# Designing a minibinder against a DUF1768 protein

The target was a DUF1768 domain-containing protein from Sphingomonadales, possibly a single domain of it.

Target sequence: MRSTDTHVFFWGGPFSNWNRSSFPGEAAVAELLPRLDRIGVAHPAEDSPLTRLLKAHRFNCGEQFMMAAKAWMFDDATRLRAILAETDPKKQKLLGRDVSPFFADVWDAACVDIVASGAIARFSANPSQRKQLLDTGERVLVEGSPRDRLWGVGLDWRDERIEDPLNWRGRNLLGKALAIARAELSSRYAPRRRFAR

Starting binder sequence: MSYSEFDLSDIDLMDQAEFDRFLAEMEEELGDNPELMRLGRELREAREAGDPEAMFDALLQLFESDEFYDFYRKFMRKHFAW

Modelled complex:
Amino acid sequence: MRSTDTHVFFWGGPFSNWNRSSFPGEAAVAELLPRLDRIGVAHPAEDSPLTRLLKAHRFNCGEQFMMAAKAWMFDDATRLRAILAETDPKKQKLLGRDVSPFFADVWDAACVDIVASGAIARFSANPSQRKQLLDTGERVLVEGSPRDRLWGVGLDWRDERIEDPLNWRGRNLLGKALAIARAELSSRYAPRRRFAR
Amino acid sequence: MSYSEFDLSDIDLMDQAEFDRFLAEMEEELGDNPELMRLGRELREAREAGDPEAMFDALLQLFESDEFYDFYRKFMRKHFAW
């Protein structure tokens, strides 16, 4: 992890969706449903069997929640059950690739809110990781993954070019989801010190 | 060192049938680009040898190319819920 006055460049560690972290599905779903409703994305009813499965599960990383939410939102019960039973984030990701039906435009509209909802629940349940997230202050969070132009910026976190956003080749969606989670958790867990300057 | 935890691309995670299809479609779409075709051969050879460092190096060079990334994103969207 490398920081400037304005940015935090990370790869792996506590901000990774593959970081082993335990959190309750009920908390993640409570964050997710109003966010999907706000953007008009269809999903199973709160009291449906699929939603109850998602809420009852204790997730082991952000990836498991993201892939489970994908299966849940497209009504794929088979993949949902398989993802909930799988402990390896590589295999959770692979199961998510098999979700059917799948509508890319709907997923694209929801995916940042899904990851943010999982992150809010994850960092709420894990105080040490929450402190690390909140200690980043208001700096822009940047995933420096040279081979990920969607969730990262497509540059290595150690590459000098990453310090100028005009050089970024990726959308940094993980950084955006983490910023949403940080803002929400700052409101809940820290004093309102953002006004003291 | 857990190379697989944080360094794996979606291509590293393909089974053999998926990987063979990926290379075949890459050649079909990008076959006029000799540098990308060289890197595709290096990628195939690295996988056949079970050489994860060679895999990583070839993929890193491929991901520097916008032309490759545009093909890659299209391939993933066509064949997977991605």
């Amino acid at each position: 992890m490398r920081s400037t006055d304005t940015h935090v460049f990370f790869w792996g560690g506590p901000f990774s969706n593959w970081n082993r972290s335990s959190f309750p599905g009920e908390a993640a779903v409570a964050e997710l449903l109003p966010r999907l409703d706000r953007i008009g994305v269809a999903h199973p009813a709160e009291d449906s069997p699929l939603t109850r499965l998602l809420k009852a599960h204790r997730f082991n990383c952000g990836e498991q929640f993201m892939m489970a939410a994908k299966a849940w939102m497209f009504d794929d019960a088979t993949r949902l059950r398989a993802i909930l039973a799988e402990t390896d984030p590589k295999k959770q990701k692979l199961l998510g690739r098999d979700v059917s039906p799948f509508f890319a435009d709907v997923w694209d509209a929801a995916c940042v809110d899904i990851v943010a909802s999982g992150a809010i629940a994850r960092f709420s349940a894990n105080p040490s990781q929450r402190k690390q997230l909140l200690d980043t202050g208001e700096r822009v969070l940047v995933e420096g993954s040279p081979r990920d132009r969607l969730w990262g910026v497509g540059l290595d976190w150690r590459d000098e070019r990453i310090e100028d956003p005009l050089n970024w080749r990726g959308r940094n969606l993980l950084g955006k989801a983490l910023a949403i989670a940080r803002a929400e958790l700052s409101s809940r867990y820290a004093p309102r010190r953002r006004f003291a300057r | 060192m857990s190379y697989s935890e944080f360094d794996l691309s979606d291509i590293d995670l393909m089974d053999q049938a998926e990987f063979d299809r990926f290379l075949a479609e890459m050649e079909e779409e990008l076959g006029d680009n000799p540098e990308l075709m060289r890197l595709g051969r290096e990628l195939r050879e690295a996988r056949e040898a079970g050489d994860p460092e060679a895999m990583f190096d070839a993929l890193l060079q491929l991901f520097e190319s916008d032309e490759f990334y545009d093909f890659y994103r299209k391939f993933m969207r066509k064949h997977f819920a991605w």

All structures and outcomes here came from a structural model, so the effects are plausible predictions that no experiment has checked.

## 1. L59K and E64F

With L59K and E64F, both in the binder's third helix, computed binding fell steeply. E64 had formed salt bridges with target R161 and R169, while L59 had only grazed target R147. The model could not place the variant reliably. Removing an acid and adding a lysine near these arginines may have been costly, but neither change was tested alone. The starting design remained the running best.

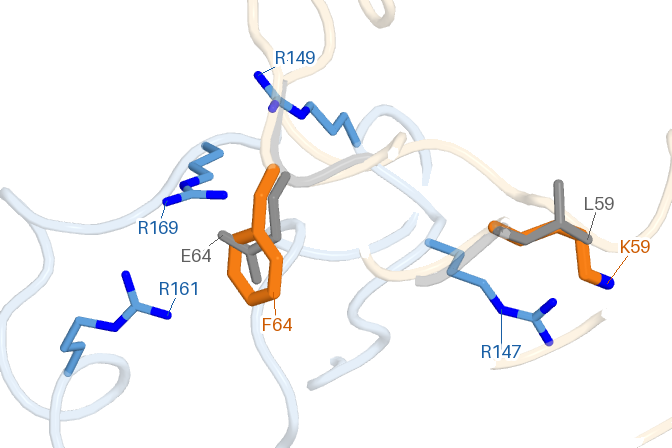
E64F and L59K near target R147, R149, R161 and R169, with the variant laid onto the earlier pose, old side chains in gray, new ones in orange and target residues in blue. Here and below, any dashes link polar atoms that lie close in one sampled model; only those that persist from model to model count as bonds in the text.

## 2. L8D

L8D, in the binder's N-terminal loop, ranked better than the starting design. The leucine had rested against target K90, and the aspartate formed a salt bridge with it. An exposed lysine probably suited an oppositely charged partner better than a hydrophobic one. This variant became the running best.

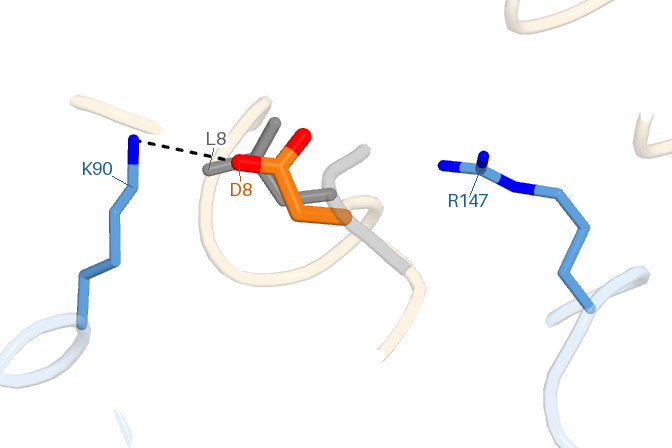
L8D with target K90 and R147.

## 3. F6Y, E64D and A81N

The combination of F6Y, E64D and A81N came out far behind in the prediction. In the N-terminal loop, Y6 kept the contact with target W11 and added P146. The shorter acid at 64 still paired with target R169 but no longer with R161.

In the C-terminal loop, A81 had hydrogen-bonded through its backbone to target K70 and R97 while nestling against R97, V99 and F102. N81 kept those bonds and added one to the V99 backbone, but of the close packing only F102 remained. Either loss could have mattered, and all three changes were dropped.

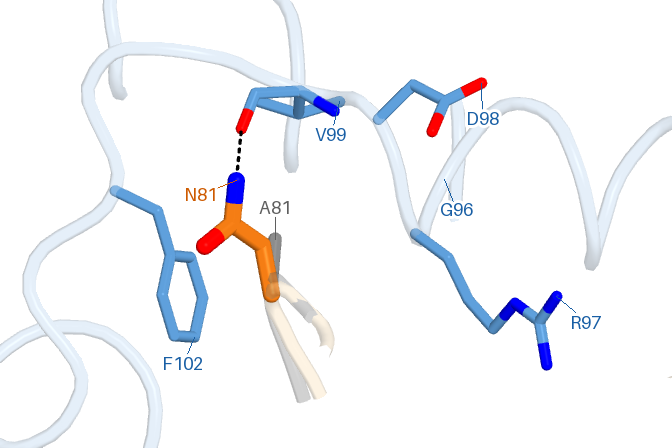
A81N among target G96, R97, D98, V99 and F102.

## 4. D8A, F56W and A81I

D8A, F56W and A81I together ranked far worse, and no dependable binding pose emerged. D8A removed the charge that had paired with target K90. F56W enlarged a third-helix ring lying against target R147, and A81I put a branched side chain where a methyl group had fitted. Lost charge pairing and crowding were both plausible causes. The running best stood.

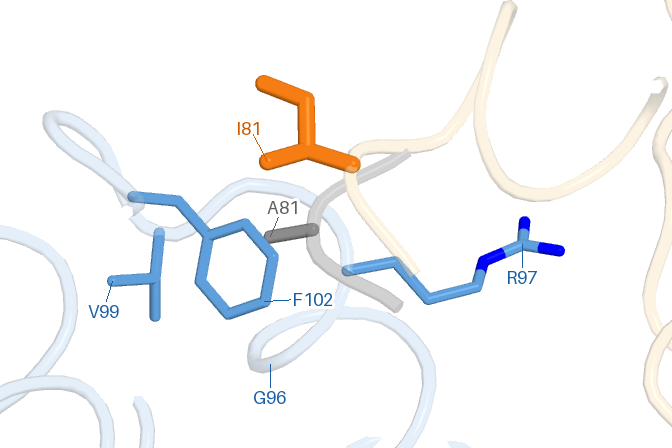
A81I beside target G96, R97, V99 and F102.

## 5. D7N and M76F

Computed binding dropped sharply with D7N in the N-terminal loop and M76F in the fourth helix. D7 had only brushed target R147, and M76 target R97. Neither replacement held a steady contact, and the binder adopted a different pose. Such light original contacts did not explain so large an effect. Neither change was kept.

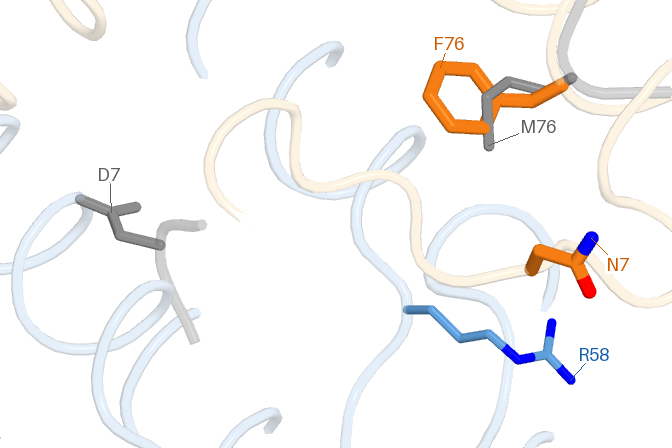
D7N and M76F, with the old binder laid onto the new pose and target R58 drawn.

## 6. L60N and E64L

Two third-helix changes, L60N and E64L, put the design ahead in the prediction. N60 lay against target P146, as the leucine had. L64 gave up the salt bridges with target R161 and R169 and leaned on R169 instead.

Arginine has a hydrocarbon stem that leucine can cover, which may have offset the lost charge pairing. The contacts did not show which change produced the gain. Both entered the running best.

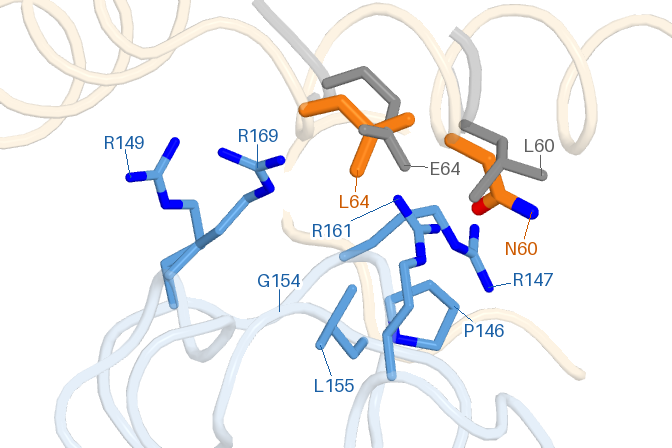
E64L and L60N near target P146, R147, R149, R161 and R169.

## 7. L64I, Y69E and R73I

The variant carrying L64I, Y69E and R73I ranked far below the running best. I64 made backbone hydrogen bonds to target R149 and R169 in place of leucine's packing against R169. In the fourth helix, E69 still lay against target R149 but lacked the tyrosine's broad ring, and I73 lost the salt bridge that R73 had made with target D108.

New contacts from binder Y3 to target P89, and from binder E5 to target G13 and S16, did not rescue the variant. The cause could not be narrowed to one change, and it was discarded.

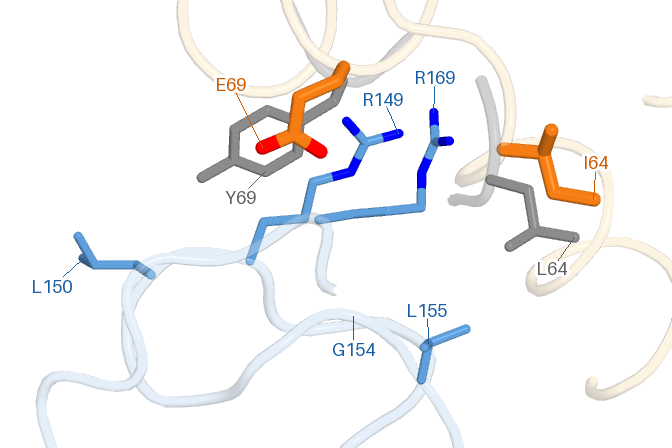
L64I and Y69E with target R149, L150, G154, L155 and R169.

## 8. Y69S, F80I and A81I

Y69S, F80I and A81I sent computed binding far down, leaving the model unsure where the binder sat. Y69 had covered target R149, and F80, in the C-terminal loop, had covered target R97. Flat aromatic rings often pair well with arginine, and both were removed. Isoleucine at 81 again appeared in a heavy loss, consistent with limited room there, though it was never tested alone. Nothing was carried forward.

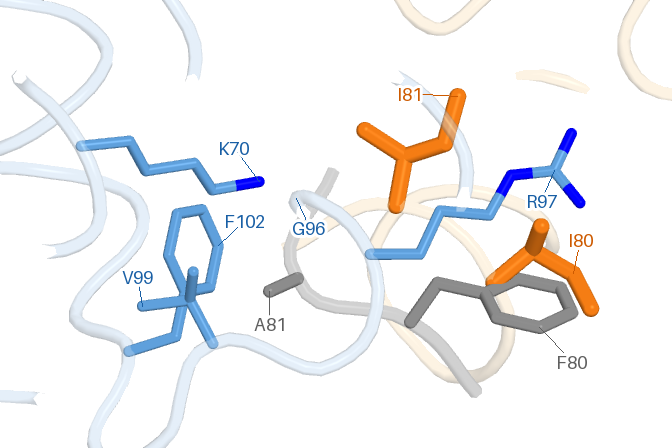
A81I and F80I near target K70, G96, R97, V99 and F102.

## 9. F56Y, L64D and A81S

With F56Y, L64D and A81S, the ranking stayed about level. Y56 only skimmed target R147, D156 and R158, whereas phenylalanine had sat firmly against R147. D64 formed a salt bridge with target R169. S81 preserved alanine's contacts and added a hydrogen bond to the backbone of target V99. Elsewhere, binder F6 and D8 gained contact with target W11 and W18, respectively.

Serine's small size probably let it fit at 81. The result also suggested that aspartate at 64 was not enough to explain the loss in variant 3. The running best was retained.

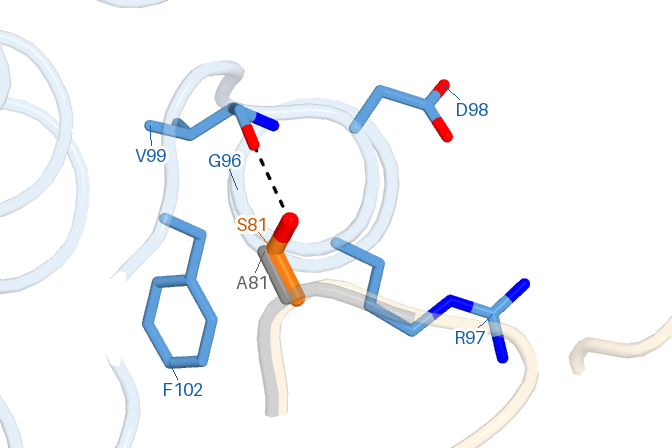
A81S among target G96, R97, D98, V99 and F102.

## 10. Q61A

Q61A left computed binding essentially unchanged. Neither side chain at this third-helix position made steady contact with the target, so shortening it apparently cost little. The change was not adopted.

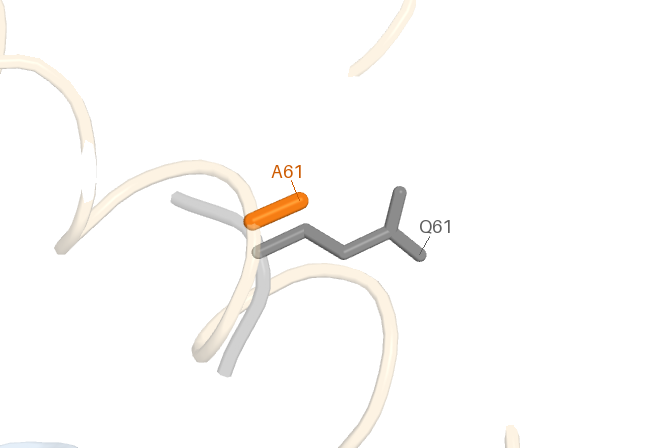
Q61A, with no target residue close enough to draw.

## 11. S4Y and E53F

S4Y and E53F came out roughly even with the running best. Near the N-terminus, Y4 reached target W18 and K90, which serine had not, but only lightly. Position 53, in the third helix, had no steady target contact before or after. Binder L13 also lost its contact with target L94. The added rings brought no net benefit and were set aside.

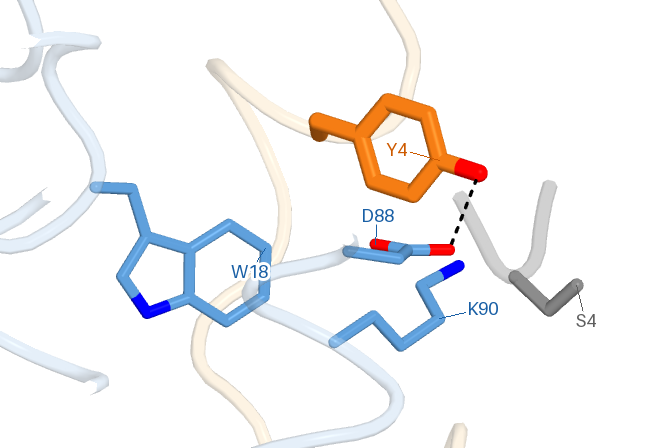
S4Y near target W18, D88 and K90, with the old binder laid onto the new pose.

## 12. E53F, L59G and L64E

Computed binding rose with E53F, L59G and L64E, all in the third helix. F53 again made no steady target contact, and G59 retained only a trace of leucine's contact with target R147. The restored E64 formed salt bridges with target R161 and R169, still lay against R169, and hydrogen-bonded through its backbone to R149.

Glutamate's combination of reach and charge offered a plausible explanation, although its effect was not isolated. If it was responsible, the gain in variant 6 may have owed more to N60 than to L64. All three changes joined the running best.

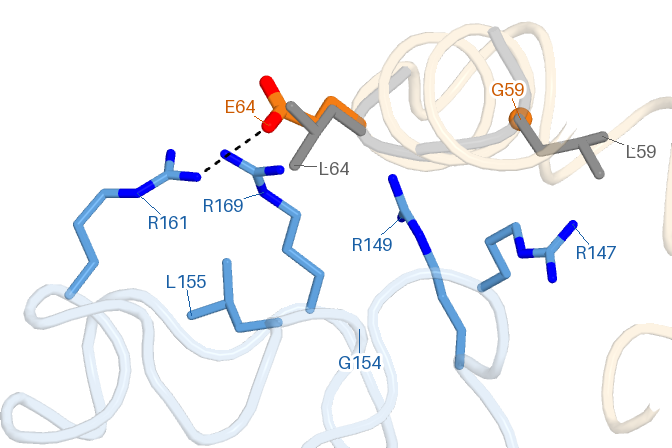
L64E and L59G near target R147, R149, R161 and R169.

## 13. M37I and D57E

M37I in the second helix and D57E in the third made little difference to the ranking. Both were conservative swaps at positions with no steady target contact before or after. The running best stayed in place.

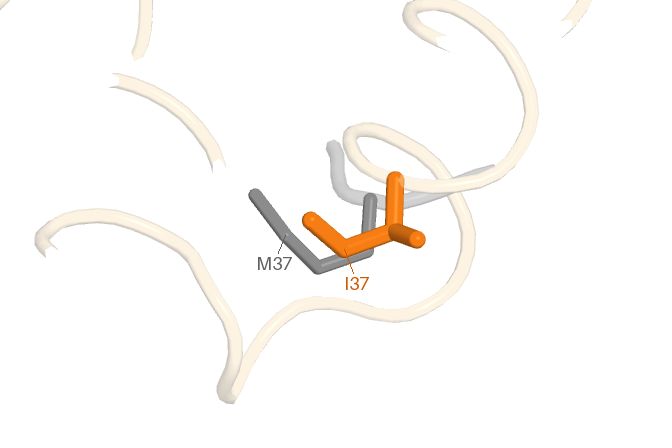
M37I, with no target residue near enough to show.

## 14. E18Y and N60F

E18Y with N60F fell far behind in the prediction, and the model found no trustworthy pose. E18, in the first helix, had formed a salt bridge with target R97 that tyrosine could not replace. Position 60 had accommodated leucine and asparagine against target P146, but phenylalanine may have been too bulky. Either change could have caused the loss, and both were rejected.

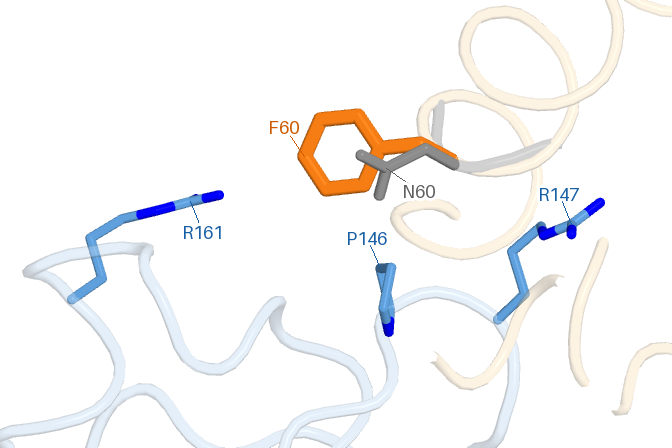
N60F near target P146, R147 and R161, with the variant laid onto the earlier pose.

## 15. S4Y, D57E and R73E

S4Y, D57E and R73E ranked about the same as the running best. S4 had lightly touched target W11, and R73 target D108. None of the new side chains held a steady contact. Binder F56 and N60 traded contact with target P146 for hydrogen bonds to R147, and binder E64 lost its backbone bond to target R149. Tolerance of a charge reversal suggested that R73 was dispensable in this design. The changes were not kept.

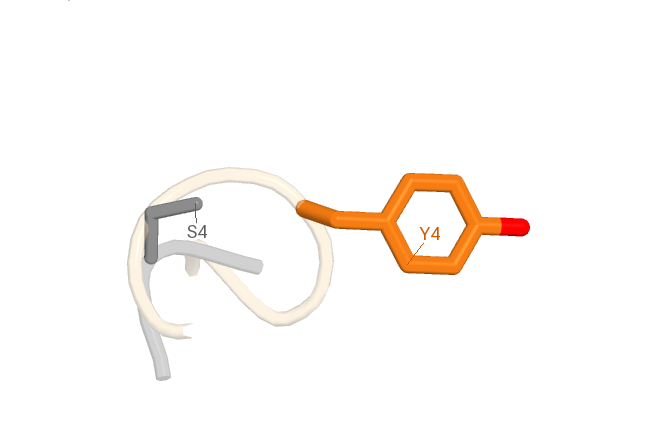
S4Y, with the old binder laid onto the new pose and no target residue close enough to draw.

## What the target favored

The overall best was variant 12, which ranked far better than the start and had a confidently predicted interface. It carried L8D, E53F, L59G and L60N, with position 64 back at glutamate.

Final binder sequence: MSYSEFDDSDIDLMDQAEFDRFLAEMEEELGDNPELMRLGRELREAREAGDPFAMFDAGNQLFESDEFYDFYRKFMRKHFAW

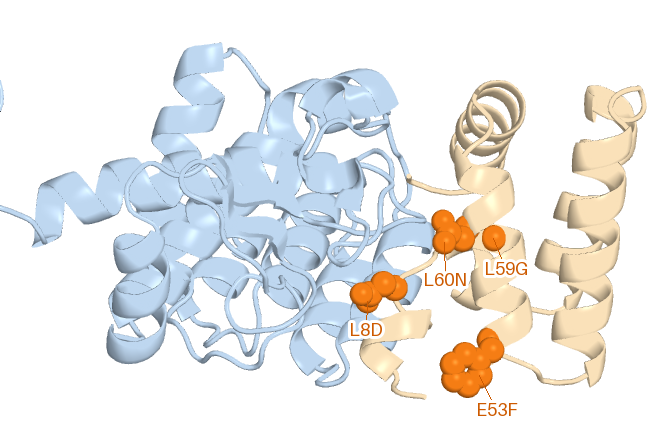
The final complex, with the target in pale blue, the binder in pale orange and side chains that differ from the start as orange spheres.

The predictions favored acidic side chains facing the target's lysines and arginines. Binder D10 paired with target K93, D12 with R147, E18 with R97, E64 with R161 and R169, and D66 with R149. Binder R77 supplied the reverse pairing with target D108. Aspartate at 8 was the only gain traced to a single change, although in the final pose it made a backbone bond to target K93 instead of its earlier salt bridge with K90.

Around these charges, the favored design laid binder F56 and F63 against target R147, Y69 against R149, and F80 against R97, while binder L13 covered target K90 and K93. The model accepted a medium-sized residue at 60 beside target P146, and a small one, alanine or serine, at 81 beside target R97, V99 and F102.

The predictions argued against bulk at 60 or 81, removing the rings at 69 and 80, and losing the acids at 8 or 18, though each warning came from variants with several changes. Changes confined to positions without steady target contact, such as 37, 57 and 61, offered no predicted gain.